Designing a minibinder against a Saccharibacillus HicB-like antitoxin

Our target is the HicB-like antitoxin of toxin-antitoxin system domain-containing protein from Saccharibacillus.

Here is the target sequence: MPDFLEKGNKKDVYRYWALLDSTEEGVSVSFPDLPGCVTFGETDEEAHAEAREALEGFMYELETDGDPIPNPSLLETILKQADPGEAAIEVQVDMPVVREAMGS

And here is our starting minibinder: EILKYKDENGYFYLVIASNKGITIIIHRVPISALDSLVRKIKKNFKRLAKDLGEDVAERVEIIVEALEELLEEAKKAEKKRKR

Backbone model:
Amino acid sequence: MPDFLEKGNKKDVYRYWALLDSTEEGVSVSFPDLPGCVTFGETDEEAHAEAREALEGFMYELETDGDPIPNPSLLETILKQADPGEAAIEVQVDMPVVREAMGS
Amino acid sequence: EILKYKDENGYFYLVIASNKGITIIIHRVPISALDSLVRKIKKNFKRLAKDLGEDVAERVEIIVEALEELLEEAKKAEKKRKR
Repeated sequence: MPDFLEKGNKKDVYRYWALLDSTEEGVSVSFPDLPGCVTFGETDEEAHAEAREALEGFMYELETDGDPIPNPSLLETILKQADPGEAAIEVQVDMPVVREAMGS
Repeated sequence: EILKYKDENGYFYLVIASNKGITIIIHRVPISALDSLVRKIKKNFKRLAKDLGEDVAERVEIIVEALEELLEEAKKAEKKRKR
């Protein structure tokens, strides 16, 4: 049963696990706890940067729409959902900076 | 609200933020990864659908249809460039 933060309980810091799928074409990024959040980088370094930017935009949309914010799953849970060869990274975003940049 | 576009380098962006409790952000994704990432979105939503409520599940179907349209447009554009 997934846990959610109560509506209106914004945090300044969010951390979620992302799954990285590395191929010869680049690195695909998805967030199992945030099913609509995906991105891509041509290298590992780029994928990490794009994951942060995608998560920033995603959390901003949840906050501004007043939507429930899922609690992040434990790494063990995330790894059970990973396809073979995918790696997990933890992505952190600092929302005060995001909110200022996006004009909320 | 649904925003979608492809930049000059062929990277796709999609933001869906108008469907109460459903947000999708496809951020800077090339055509070569789009099909697989759309499938991951659908898989993750299906896994969580029972915990999102029936109203949300119905709205997810609308969003999935929009994603299918994006994928078809991208495939169509790719075929034209190869010719």

Every structure and binding outcome we discuss is a computed prediction, with nothing measured.

Carrying I25→L/L52→E/K76→E, the modelled complex appears about as stable as the reference, our best design so far, which remains the starting one. In the binder's third strand, L25 keeps the backbone hydrogen bonds to target G36 and V38, still rests against G57 and F58, and now reaches A54. Binder positions 52 and 76 make no lasting target contact before or after. Binder K40 also gains a salt bridge to target D21, yet the added contacts bring no net benefit.

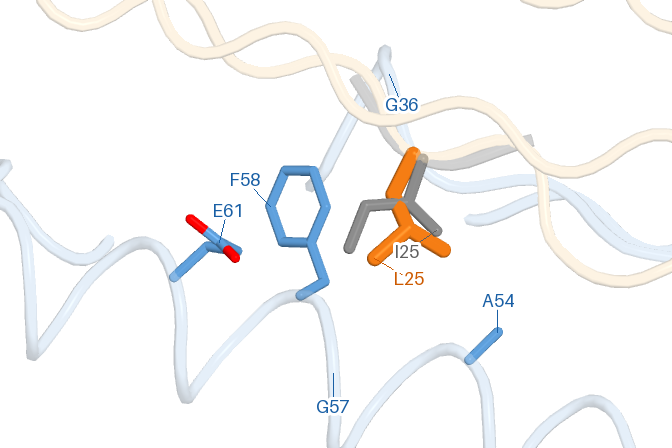
I25→L is shown with the old side chain gray, the new one orange, and target G36, A54, G57, F58 and E61 blue. Dashes in these pictures mark polar contacts in a single prediction; some don't hold up in repeat predictions, and the text doesn't count them.

Variant I2→P/V15→E/I24→V/F45→Y behaves as a compromised binder in the prediction, so we set it aside. Binder E15 sits close to target E61, where like charges may repel, and proline may disturb the binder's first strand. Binder V24 still touches target G36, while Y45 loses G36 and keeps P35. Binder H27 also loses its hydrogen bond to target E50.

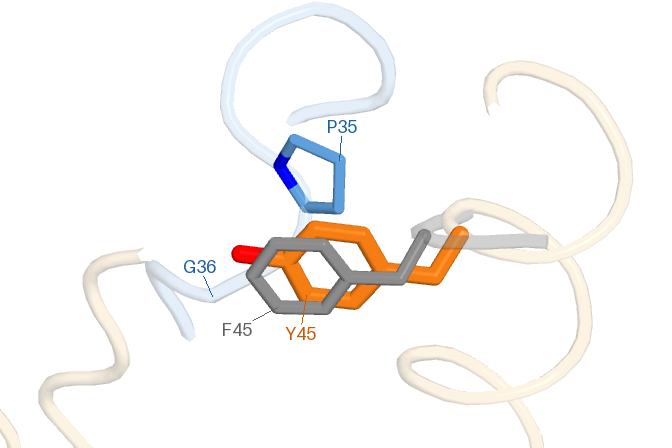
F45→Y is shown beside target P35 and G36.

Grafting H27→K/P30→V/F45→L onto the reference is predicted to loosen its grip greatly. In the reference, binder H27 hydrogen-bonds to target V38, T39 and E50, binder P30 lies against target F40, and binder F45 covers target P35 and G36. Lysine might seem a good partner for E50, but the variant cannot be placed reliably on the target, so we have no new contacts to examine.

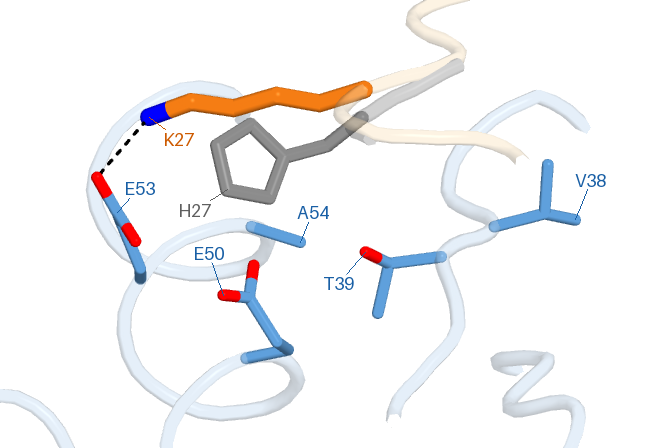
H27→K is shown among target V38, T39, E50, E53 and A54.

The binder bearing H27→F/I41→L/F45→L is expected to engage the target far less tightly than the reference does, and no trustworthy complex emerges. Phenylalanine keeps a ring at position 27 but cannot form a side-chain hydrogen bond with target E50. That may matter, although the other mutations also reshape side chains that meet target V38, P35 and G36.

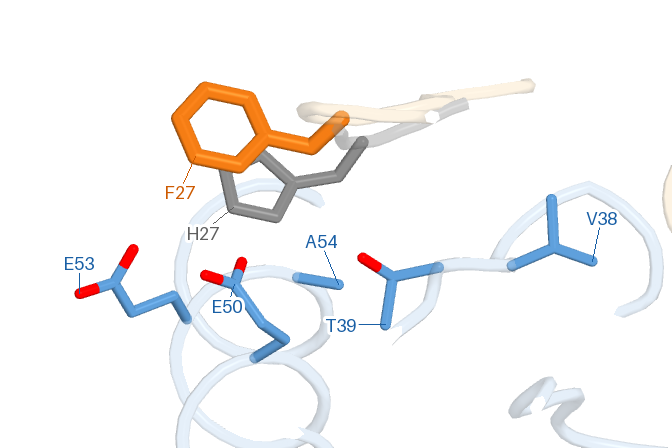
H27→F is shown among target V38, T39, E50, E53 and A54.

Modelling I26→E/R28→M/K40→M/D51→E suggests much poorer binding, with no dependable placement. The methionines remove the charges that pair binder R28 with target E46 and E50, and binder K40 with target D83 and E86. Glutamate replaces the isoleucine lying on target V38, while binder D51 only grazes the target to begin with. A more negative binder plausibly suits this acidic surface poorly.

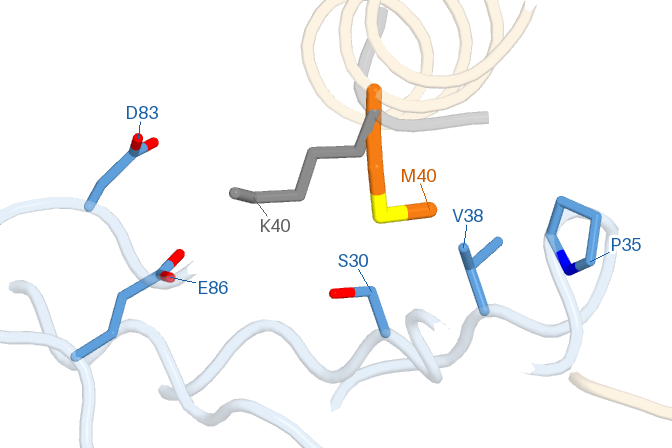
K40→M, laid onto the earlier design's pose, is shown with target S30, P35, V38, D83 and E86.

With I22→K/A33→L/N44→F, the computed complex appears far less stable than the reference, and its arrangement is uncertain. Binder I22 has no regular partner, but A33 and N44, in the first helix, sit against target F40 and P35 respectively. Larger side chains there may crowd the helix away from the target.

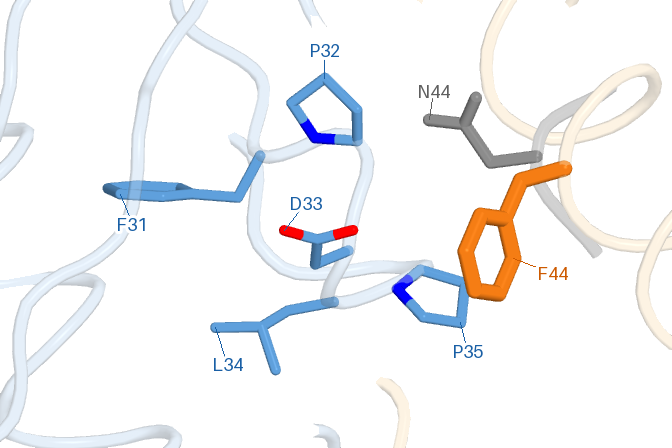
N44→F is shown beside target F31 through P35.

Variant I25→M/I26→M/N44→W is predicted to be a severely compromised binder. The methionines preserve the strand's contacts with target G36, V38, G57 and F58. Binder W44 keeps target P35, adds L19, P32 and Q81, and hydrogen-bonds to S30, while binder R47 loses its hydrogen bond to target Q81. These contacts do not readily explain so large a drop; touching more of the target is no guarantee of a better design.

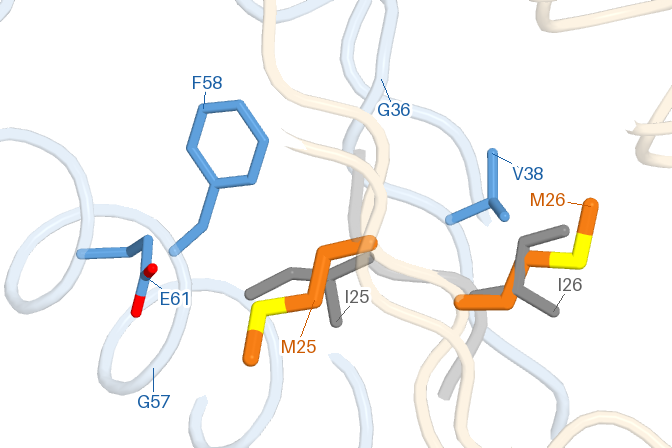
I25→M/I26→M is shown with target G36, V38, G57, F58 and E61.

Putting I24→Y/I25→L/D51→F into the reference sharply loosens its predicted grip, leaving no credible bound structure. We have seen L25 tolerated, so suspicion falls on the aromatics. Tyrosine may be too large where binder I24 meets target G36, and phenylalanine replaces a charged residue that only brushes target P2.

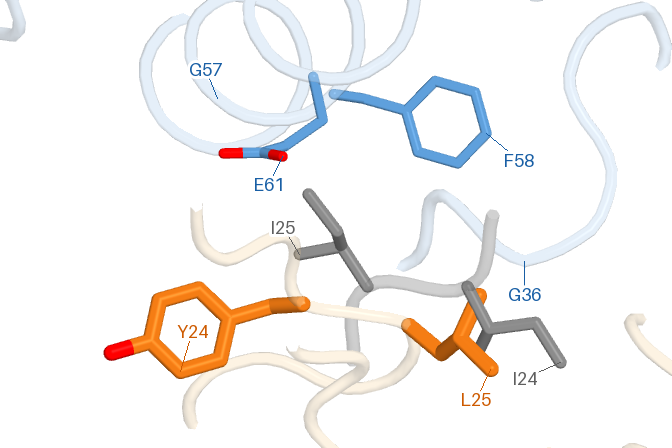
I24→Y/I25→L is shown with target G36, G57, F58 and E61.

Bearing Y11→N/P30→A/L37→Y/F45→M, the binder is computed to hold the target far less tightly than the reference does. The original side chains supply, in order, a hydrogen bond to target E42 and packing against F40, against S28 and V38, and against P35 and G36. Tyrosine could overfill position 37, but without a reliable structure we cannot separate that from losses elsewhere.

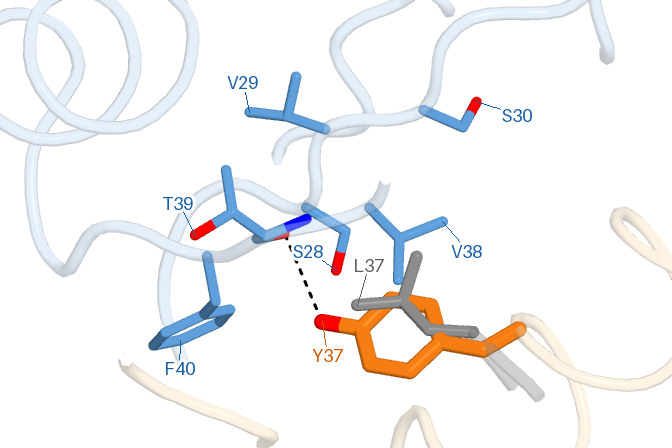
L37→Y is shown with target S28, V29, S30, V38, T39 and F40.

The prediction for L37→A/K40→G/F45→Q points to much poorer binding. Binder A37 only skims target V38, G40 gives up the salt bridges to target D83 and E86, and Q45 retains target P35 but loses G36. Binder R28 also loses its bridge to target E50. The helix thus sheds contacts along its length, and glycine may destabilize it as well.

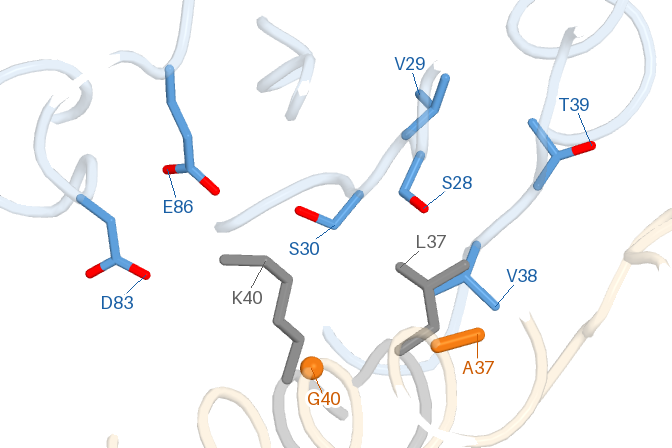
L37→A/K40→G is shown with target S28, S30, V38, D83 and E86.

Carrying I24→F/R28→H/V29→N/F45→L, the modelled complex looks far less stable than the reference, and we cannot tell where the binder sits. Histidine, usually uncharged, is unlikely to sustain the salt bridges from binder R28 to target E46 and E50. Phenylalanine may crowd target G36 from position 24, while the other mutations replace binder V29, which lies on target T39, and binder F45, which covers target P35 and G36.

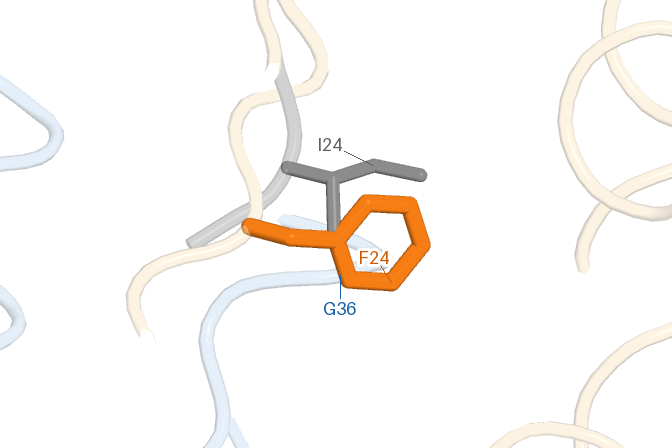
I24→F is shown beside target G36.

Variant K20→Y/I22→E/F45→W/R47→K comes out as a weaker predicted binder. Binder loop positions 20 and 22 stay without steady partners. Binder W45 touches target P35 but no longer G36, and binder K47 stays against target Q81 without arginine's hydrogen bonds to Q81 and the P32 backbone. New contacts from binder I41 to target P35 and binder L52 to target F4 apparently fail to compensate.

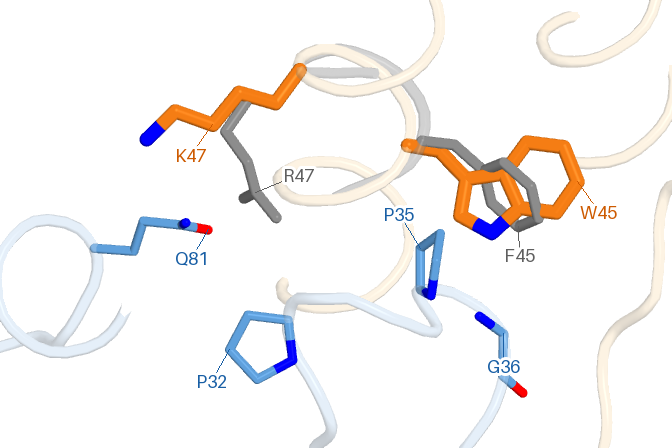
F45→W/R47→K is shown with target P32, P35, G36 and Q81.

Grafting T23→K/R28→I/I41→A onto the reference greatly loosens its predicted grip. Binder K23 keeps target F58 and gains salt bridges to D65 and D67. However, binder I28 loses target E46 and E50, and binder A41 scarcely reaches target V38. Backbone hydrogen bonds from binder I25 to target V38 and from binder H27 to target T39 also disappear, so a loosened strand pairing may outweigh the new bridges.

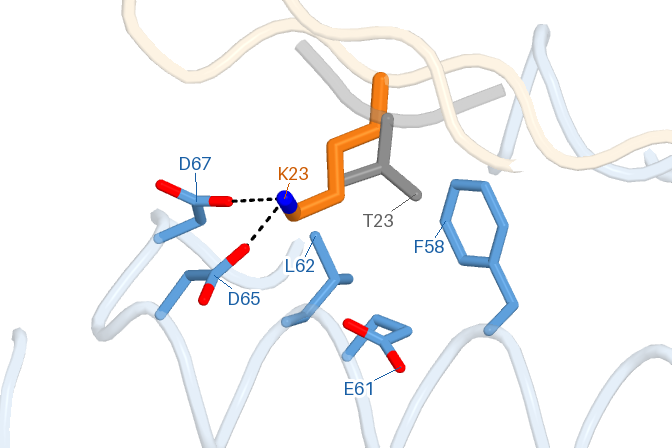
T23→K is shown with target F58, E61, L62, D65 and D67.

The binder bearing I25→L/L37→A/F45→Y/R47→E is predicted to engage the target about as tightly as the reference does, so we keep the starting design. Binder L25 again reaches target A54, and this time Y45 holds both target P35 and G36. Binder A37 nearly loses target V38, and E47 lets go of target P32 and Q81, though binder K43 picks up the Q81 backbone. So L37 and R47 seem replaceable, at least in this combination.

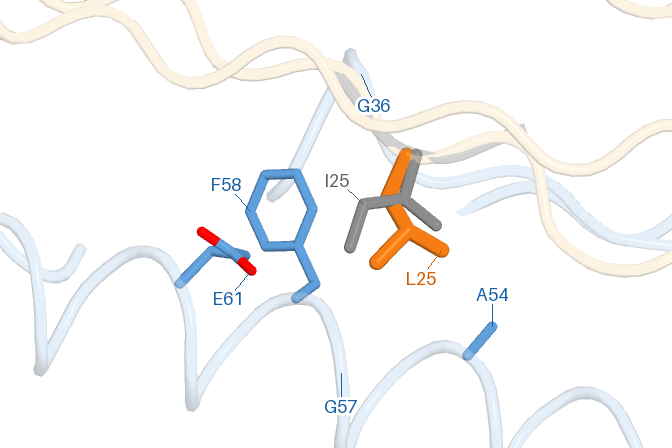
I25→L is shown with target G36, A54, G57, F58 and E61.

Modelling E1→Q/I25→L/I31→V suggests better binding to the target, and this variant becomes our new reference. Binder L25 adds target A54 while keeping the backbone pairing and the contacts with G57 and F58. Binder positions 1 and 31 have no persistent target contact before or after. Leucine may fill its site better, but it has also appeared in variants that bring no gain, so we cannot credit it alone.

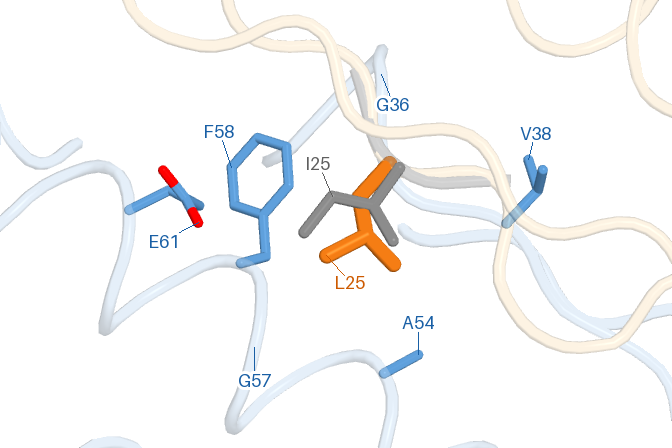
I25→L is shown with target G36, V38, A54, G57, F58 and E61.

With I26→Y/H27→L/R28→L/A33→D, the computed complex appears far less stable than this new reference, with no convincing bound arrangement, and we discard it. The leucines cannot supply the hydrogen bond and salt bridge that binder H27 and R28 make to target E50. Tyrosine adds bulk where binder I26 meets target V38, and aspartate puts a charge where binder A33 meets target F40. Any of these could contribute.

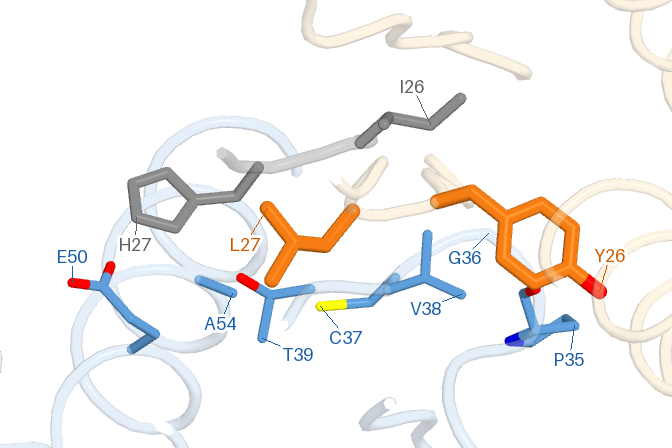
I26→Y/H27→L, laid onto the earlier design's pose, is shown with target G36, V38, T39, E50 and A54.

Variant I22→L/I24→V/L37→S/L52→E behaves as an improved binder in the prediction, and we carry these mutations forward. Binder position 22 still has no steady partner, V24 only brushes target G36, S37 keeps target V38 but leaves S28, and E52 gives up target F4. Meanwhile, binder K40 gains a salt bridge to target D21, and binder K43 a hydrogen bond to the backbone of target Q81. The helix may settle more favorably, though no single mutation can be shown to cause that.

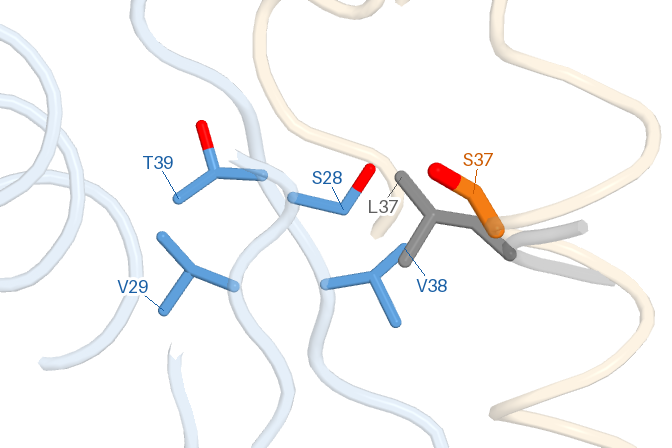
L37→S is shown with target S28, V29, V38 and T39.

That variant is our best overall. It carries E1→Q/I22→L/I24→V/I25→L/I31→V/L37→S/L52→E, has a confidently modelled interface, and is predicted to bind better than the starting design.

Here is its sequence: QILKYKDENGYFYLVIASNKGLTVLIHRVPVSALDSSVRKIKKNFKRLAKDEGEDVAERVEIIVEALEELLEEAKKAEKKRKR

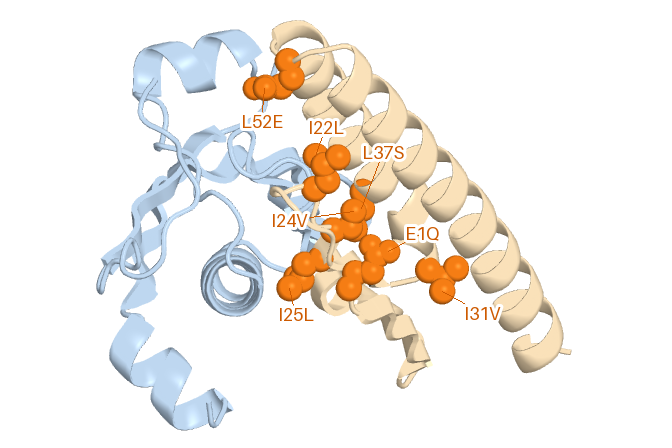
The whole final complex is shown with the target pale blue, the binder pale orange, and side chains that differ from the start as orange spheres.

So what does this target want? The predictions favor a binder strand whose backbone, at positions 25 and 27, pairs with target G36, V38 and T39. Along it, they favor leucine at 25 against target A54, G57 and F58, isoleucine at 26 on V38, histidine at 27 bonded to E50, and arginine at 28 facing E46 and E50. Compact binder residues, P30 and A33, meet target F40.

On the binder's helix, the favored designs keep K40 and K43 near the target's acidic D21, D83 and E86, a hydrophobic I41 on target V38, and phenylalanine at 45 over target P35 and G36, with tyrosine tolerated in one combination. Position 37 can be small, and valine suffices at 24.

The predictions disfavor variants that replace H27, remove the positive charge at 28 or 40, or put large aromatics at 24, 37 or 44. Because these mutations always come with others, each warning is an inference. Extra contacts alone are a poor guide, and the favored designs preserve the strand pairing and charge complementarity together.